# Designing a minibinder against a Knr4/Smi1-like protein

The target is a Knr4/Smi1-like domain-containing protein from Verrucomicrobiaceae.

Target sequence: MTTISEIIAQVGQEHGCVIEPPSGLPSLPQGLLLPPDLHEFYSLCGGMDLFPEEDWGWRIVAPSEFLRADHVILEGAYQDHPEDFDGTVSEGLYVIAVRGCGPDYISIDTHPARLGRCFDSYSGDHATGSSRVVALNFTEMLQKLFENRQGVSFWDNAFYGYFGWPDERLKLQARPSLKVDLP

Starting binder sequence: SREEVLKKAREKAKGDPLAQSYFAAIAVYIRENPELSVEEAAEVYVNNHVPFEGDKDMVLRLLA

Co-folded model of the target and the binder:
Amino acid sequence: MTTISEIIAQVGQEHGCVIEPPSGLPSLPQGLLLPPDLHEFYSLCGGMDLFPEEDWGWRIVAPSEFLRADHVILEGAYQDHPEDFDGTVSEGLYVIAVRGCGPDYISIDTHPARLGRCFDSYSGDHATGSSRVVALNFTEMLQKLFENRQGVSFWDNAFYGYFGWPDERLKLQARPSLKVDLP
Amino acid sequence: SREEVLKKAREKAKGDPLAQSYFAAIAVYIRENPELSVEEAAEVYVNNHVPFEGDKDMVLRLLA
Repeated sequence: MTTISEIIAQVGQEHGCVIEPPSGLPSLPQGLLLPPDLHEFYSLCGGMDLFPEEDWGWRIVAPSEFLRADHVILEGAYQDHPEDFDGTVSEGLYVIAVRGCGPDYISIDTHPARLGRCFDSYSGDHATGSSRVVALNFTEMLQKLFENRQGVSFWDNAFYGYFGWPDERLKLQARPSLKVDLP
Repeated sequence: SREEVLKKAREKAKGDPLAQSYFAAIAVYIRENPELSVEEAAEVYVNNHVPFEGDKDMVLRLLA
């Protein structure tokens, strides 16, 4: 299994990528936690651009840009009615990666019970039942983004499940059945 | 009114984080589609964004 420090070193050798110097750790509200591997990542660098010259490249946000996904993705819809989002599963979701200027985002869960799950947070799917769990931790997400050298997302053919699924249901599969019964 | 329906749905969803999350998402959808009735918007939403049948029933009940 490749470590965060090994992935950072591989990215640093890649001419098409940029690594930012460390700029500290993000602040989180009480009750939310920075996933351990993301904590390690931010101790070693301040974000990175994975192939910024390419249309399919992704940027891993700086600590200062690690913001609640509802705020970043939903903008006025969240800003005008923030009380609708209190206590939701999306409360723990923070944007960790952006392609271009949006609408393609990846969010990571900071809630202790679901810590580190990464979601396809395309703006039309964010925090809905269509939002897919694309990685089980930051390390997996980062490695797959770095290895994926094309416009088709690495989760297009396979992912673990959907937003709101319990941990025991999350299994890598080509397309989870919509008819699967939850006991 | 639409906002009264949404306020009641938010109260019904309290205490269940999954229900609260579906409520938040459907509230955005309803407000962005004012040409649809709440009932029409809810039906379109559950058919497109709620993969489990049991969750569809829960979402629709929030808005009843």

All structures and effects described here come from computed models assessed at the interface, and none has been measured.

## Helices 1 and 2 and the target's acidic stretch

S21A leaves predicted binding unchanged. In helix 2 of the binder, Ser21 hydrogen-bonds to the backbone of target Val89 and rests against target Phe163. Alanine gives up the bond but keeps the Phe163 contact, suggesting that the hydroxyl is dispensable. The starting design remains the template, the best design so far, on which the next mutant is built.

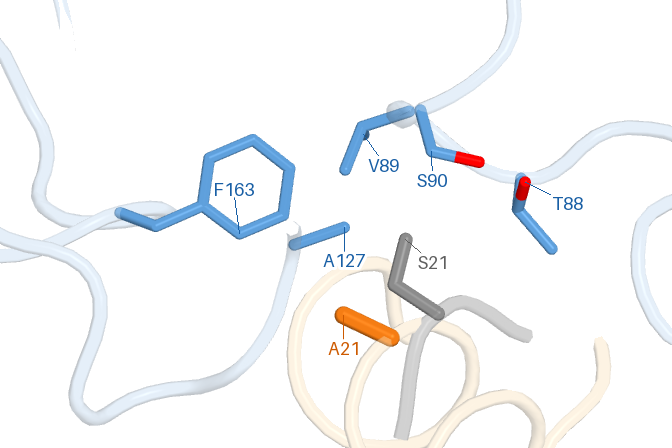
S21A near target Val89 and Phe163, with the old side chain in gray, the new one in orange and target residues in blue. Here and below, any dashes link polar atoms that lie close in one sampled model; only those that persist from model to model count as bonds in the text.

R10K is predicted to boost binding. Arg10, in binder helix 1, lies against target Glu83 and forms a salt bridge with target Asp84. Lysine instead hydrogen-bonds to the Glu83 backbone. It keeps a positive charge beside these acids, and its compact amino group may suit the backbone carbonyl better, although the contacts alone do not explain the gain. Lys10 joins the template.

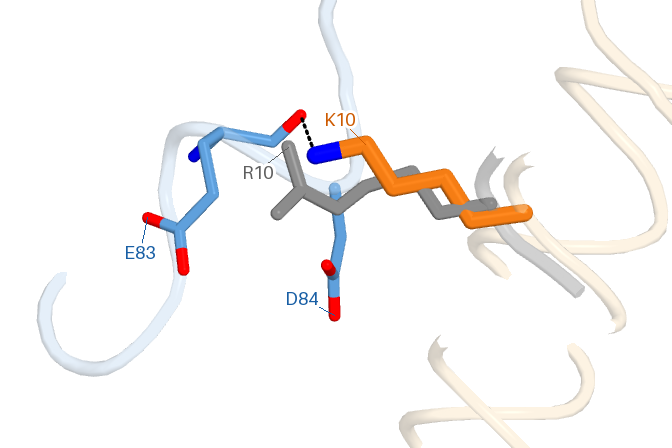
R10K beside target Glu83 and Asp84.

With Q20H, predicted binding is reduced. Binder Gln20, in helix 2, hydrogen-bonds to the backbone of target Asp86 and lies along Gly87 and Thr88. Histidine keeps that bond and adds another to the Asp84 backbone, but loses Gly87. A rigid ring may follow this target loop less well than a flexible amide, despite the extra hydrogen bond. Gln20 stays.

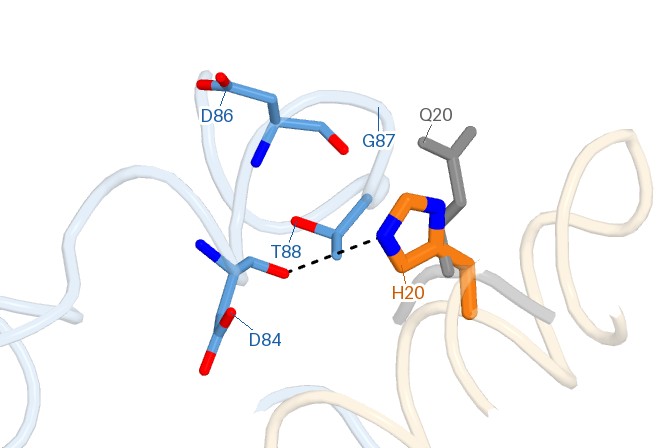
Q20H with target Asp84, Asp86, Gly87 and Thr88.

S21M comes out far behind in the prediction. Methionine replaces serine's hydrogen bond to target Val89 with nonpolar contact and still touches Phe163. Elsewhere, binder Gln20 loses target Gly87, and binder His49 loses its bond to the target Gly124 backbone. Since alanine is tolerated here, the likely problem is bulk rather than the missing hydroxyl. The template keeps Ser21.

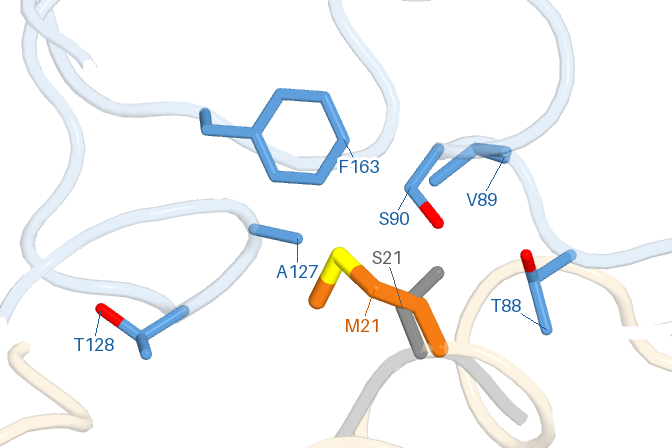
S21M near target Thr88, Val89 and Phe163.

## Helix 3, its adjoining loop and target Ser130

P51V improves predicted binding. Binder Pro51, in the loop after helix 3, sits against target Gly129 and Tyr162. Valine keeps Tyr162, touches Ser130 and makes a backbone hydrogen bond to it. Binder Tyr22 also gains bonds to the backbone and side chain of Ser130, while His49 loses its Gly124 bond. Unlike proline, valine has a backbone NH to donate, which may help the binder settle around Ser130. Val51 is carried forward.

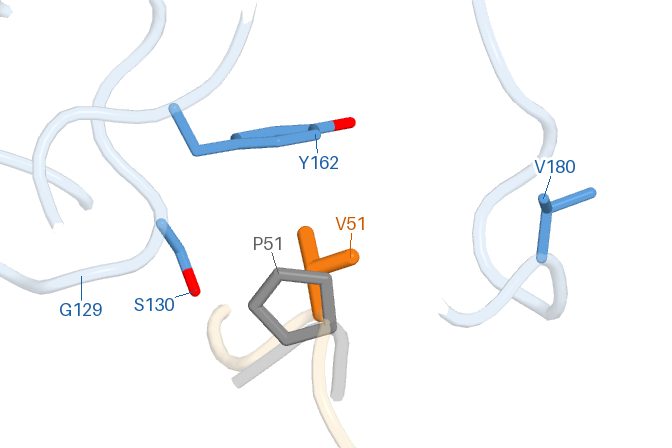
P51V with target Gly129, Ser130 and Tyr162.

H49F makes no appreciable difference to predicted binding. Binder His49, in helix 3, touches target Gly124, hydrogen-bonds to Asp125 and uses its own backbone to bond to Ser130. Phenylalanine loses only the Asp125 bond, so ring shape and backbone placement appear to matter more than polarity. The template retains histidine.

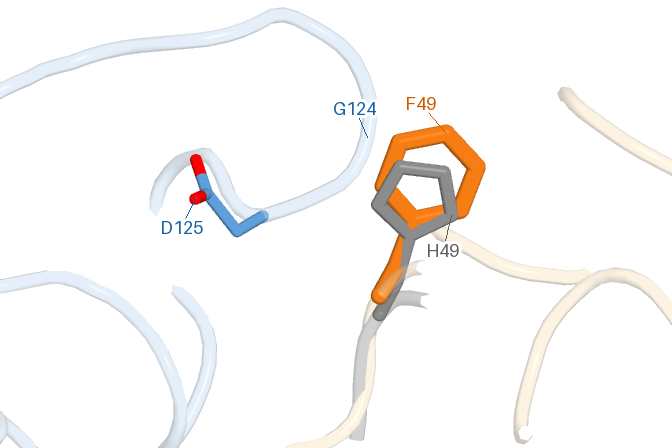
H49F beside target Gly124 and Asp125.

Predicted binding is also unchanged by N47D. Neither asparagine nor aspartate at this helix 3 position makes lasting contact with the target, so the new charge probably has little to act on. The mutation is not kept.

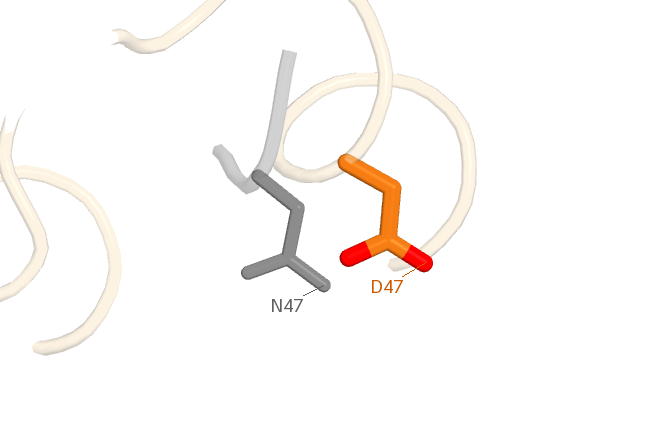
N47D, with no target residue close enough to be drawn.

## The helix 2 face and its neighbors

L18W + Y45Q is predicted to diminish binding. In binder helix 2, Leu18 touches target Phe163, and tryptophan extends this contact to Val89 and Gly164. In helix 3, glutamine loses Tyr45's hydrogen bond to the target Gly124 backbone. The binder shifts, making some new contacts but drawing its Tyr22 away from target Thr128 and Gly129. Either the larger ring or the lost bond could be responsible, and neither mutation is retained.

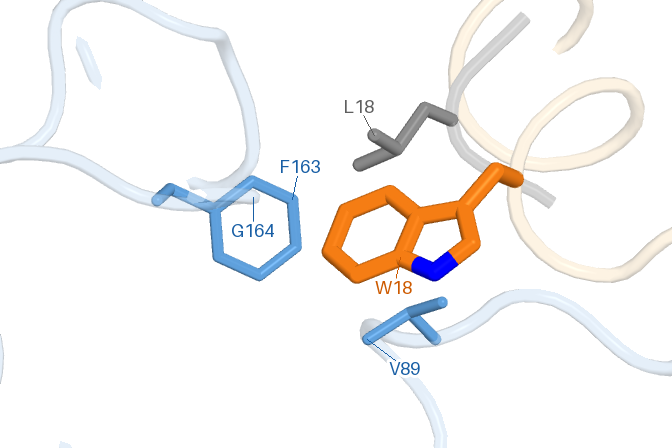
L18W near target Val89, Phe163 and Gly164.

F23I comes out level with the template in the prediction. Binder Phe23, in helix 2, leans on target Asp84, whereas isoleucine makes no persistent contact. Binder Lys10 gains contact with Asp84 and bonds to the Asp84 and Asp86 backbones, while Gln20 loses its Asp86 bond. These exchanges may roughly cancel. Phe23 stays.

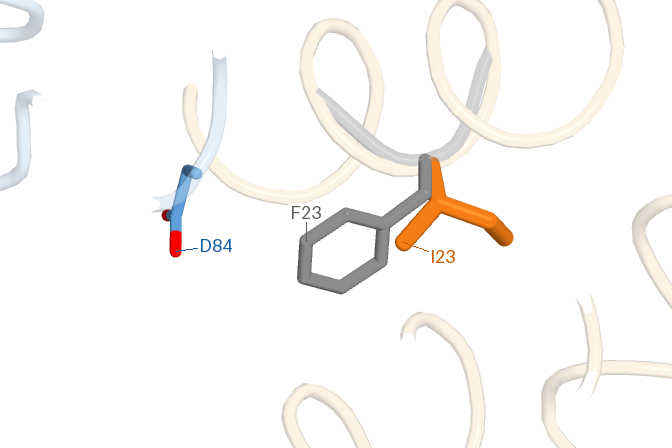
F23I beside target Asp84.

P17R + R31S sharply reduces predicted binding. Both positions lie in binder helix 2. In the template, Pro17 grazes target Gly87, Thr88 and Val89, while Arg31 rests against His81, hydrogen-bonds to it and forms a salt bridge with Asp84. The mutant cannot be placed reliably on the target, so its contacts are unknown. Serine is probably too short to replace Arg31, but a long, charged residue at position 17 could also be harmful. The pair is discarded.

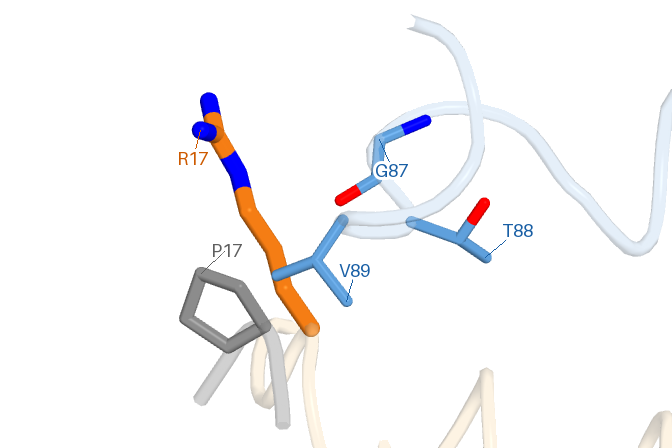
P17R with target Gly87, Thr88 and Val89.

## Helices 3 and 4 and the target loop around Gly129

D55S falls far behind in the prediction. Asp55, in binder helix 4, only brushes target Gly129, and serine only brushes Leu182. Binder Phe52 gains contact with target Val180, but Tyr22 loses its hydrogen bonds to target Ser130. The direct contacts hardly account for so large an effect, and aspartate may instead help position this part of the binder. Asp55 is kept.

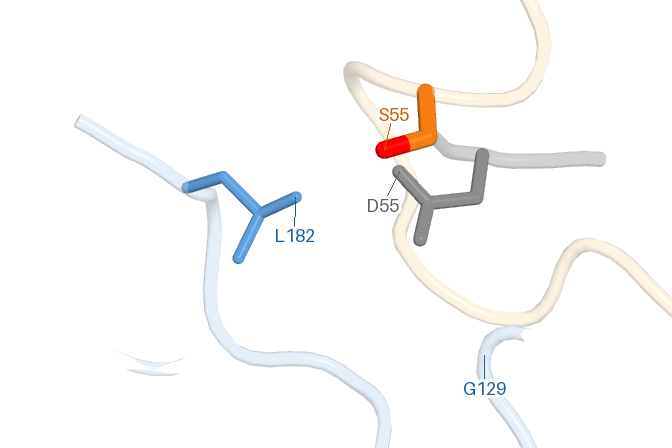
D55S with target Gly129 and Leu182.

Y45F + E53P lowers predicted binding. Without its hydroxyl, binder residue 45 cannot bond to the target Gly124 backbone and merely skims Thr128. In helix 4, proline loses Glu53's faint contact with target Asp181. Binder His49 regains its Gly124 bond, but both Tyr22 and Val51 lose their hydrogen bonds to Ser130. The missing hydroxyl or proline's constraint on the backbone could each unsettle this region. The template is unchanged.

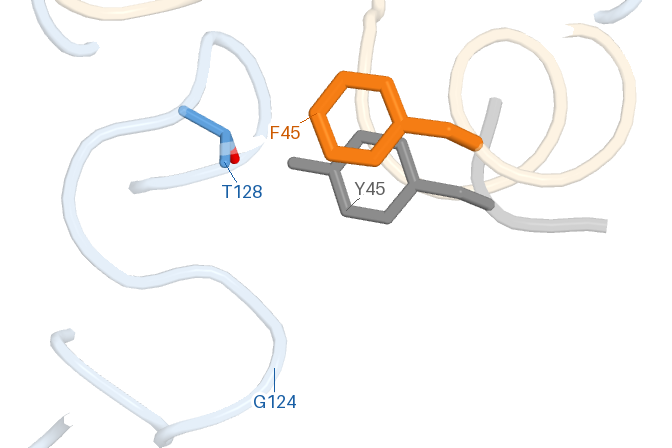
Y45F near target Gly124 and Thr128.

## Helix 2 and the surfaces flanking target Val89

P17M + N48D comes out ahead in the prediction. Where binder Pro17 only grazed the target, methionine lies against Thr88, Val89 and Trp165. Binder residue 48, in helix 3, has no stable contact as either asparagine or aspartate. His49 recovers its bond to target Gly124, while Tyr22 loses one to the Gly129 backbone. A flexible, nonpolar side chain plausibly suits the patch by Trp165, but no mutant separates its effect from that of Asp48. Both enter the template.

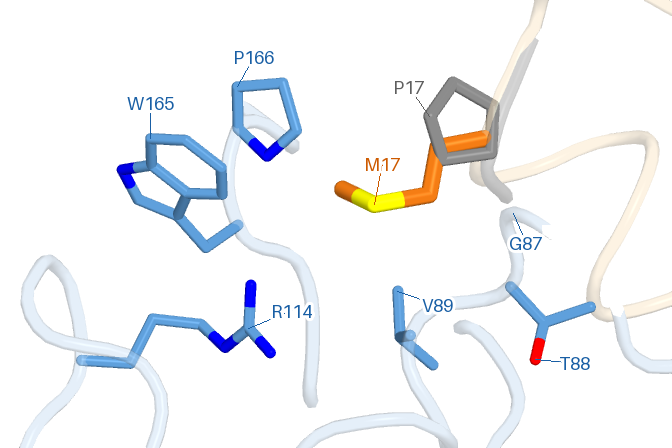
P17M with target Thr88, Val89 and Trp165.

A25Y is predicted to diminish binding greatly. Binder Ala25, in helix 2, has only slight contact with target Thr128. Tyrosine hydrogen-bonds to Asp70 and also reaches Leu74, Phe85, His126 and Ala127. However, binder Met17 loses target Thr88, and Tyr22 trades its Ser130 bonds for one to the Gly129 backbone. The ring probably acts as a wedge, making its own contacts at the expense of others. Ala25 remains.

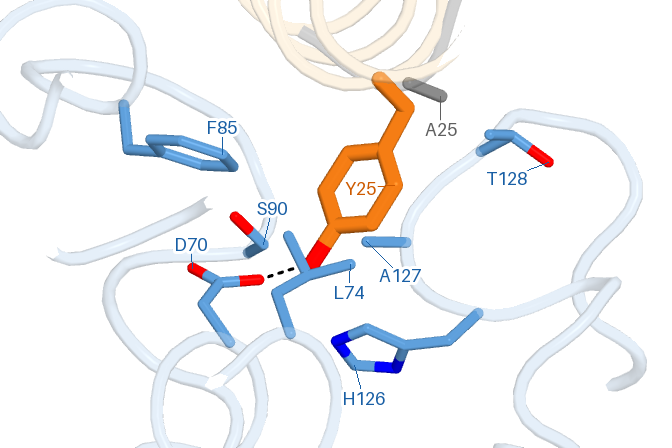
A25Y among target Asp70, Leu74, Phe85, His126 and Ala127.

Q20H, made on the current template, again reduces predicted binding. Binder Gln20 now only skims target Asp84, Asp86, Gly87 and Thr88. Histidine bonds to the Asp84 backbone and rests against Thr88, while binder Phe52 gains target Leu182. These added contacts do not explain the decline, but the same outcome on two templates supports keeping glutamine.

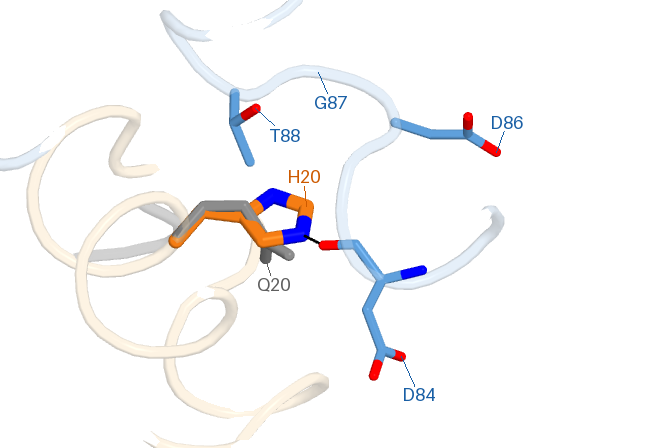
Q20H beside target Asp84, Asp86, Gly87 and Thr88.

## What this target asks of a binder

The best design carries R10K + P17M + N48D + P51V. Its interface is modelled with confidence, and its predicted binding is greatly improved over the start.

Final binder sequence: SREEVLKKAKEKAKGDMLAQSYFAAIAVYIRENPELSVEEAAEVYVNDHVVFEGDKDMVLRLLA

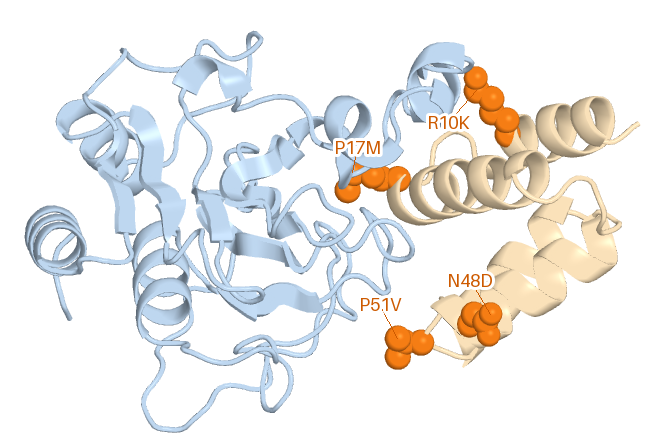
The final complex, with the target in pale blue, the binder in pale orange and side chains that differ from the start as orange spheres.

The predictions favor positive side chains facing the target's acidic stretch. In the final model, binder Lys10 and Arg31 both form salt bridges with target Asp84, with Lys10 also bonding to the Glu83 backbone and Arg31 to His81. Helix 2 supplies nonpolar contact through Met17 against target Thr88, Val89 and Trp165, Ala24 against Phe85, and Val28 against Ala77.

Target Ser130 is the other focus. It hydrogen-bonds to binder Tyr22 and to the backbones of His49 and Val51, and valine is favored over proline at position 51. Binder Val51 and Phe52 cover target Tyr162. Aspartate is strongly favored over serine at binder position 55, and in the final model it forms a salt bridge with target Arg169.

The predictions also favor small residues at binder positions 21 and 25 and glutamine over histidine at 20, while 23, 47 and 49 tolerate the replacements tried. Tyr45 and Arg31 are prudent to keep, although each was changed only alongside another residue. Above all, the models argue against bulk where helix 2 sits close to the target, and against changes that cost Tyr22 its hold on target Ser130.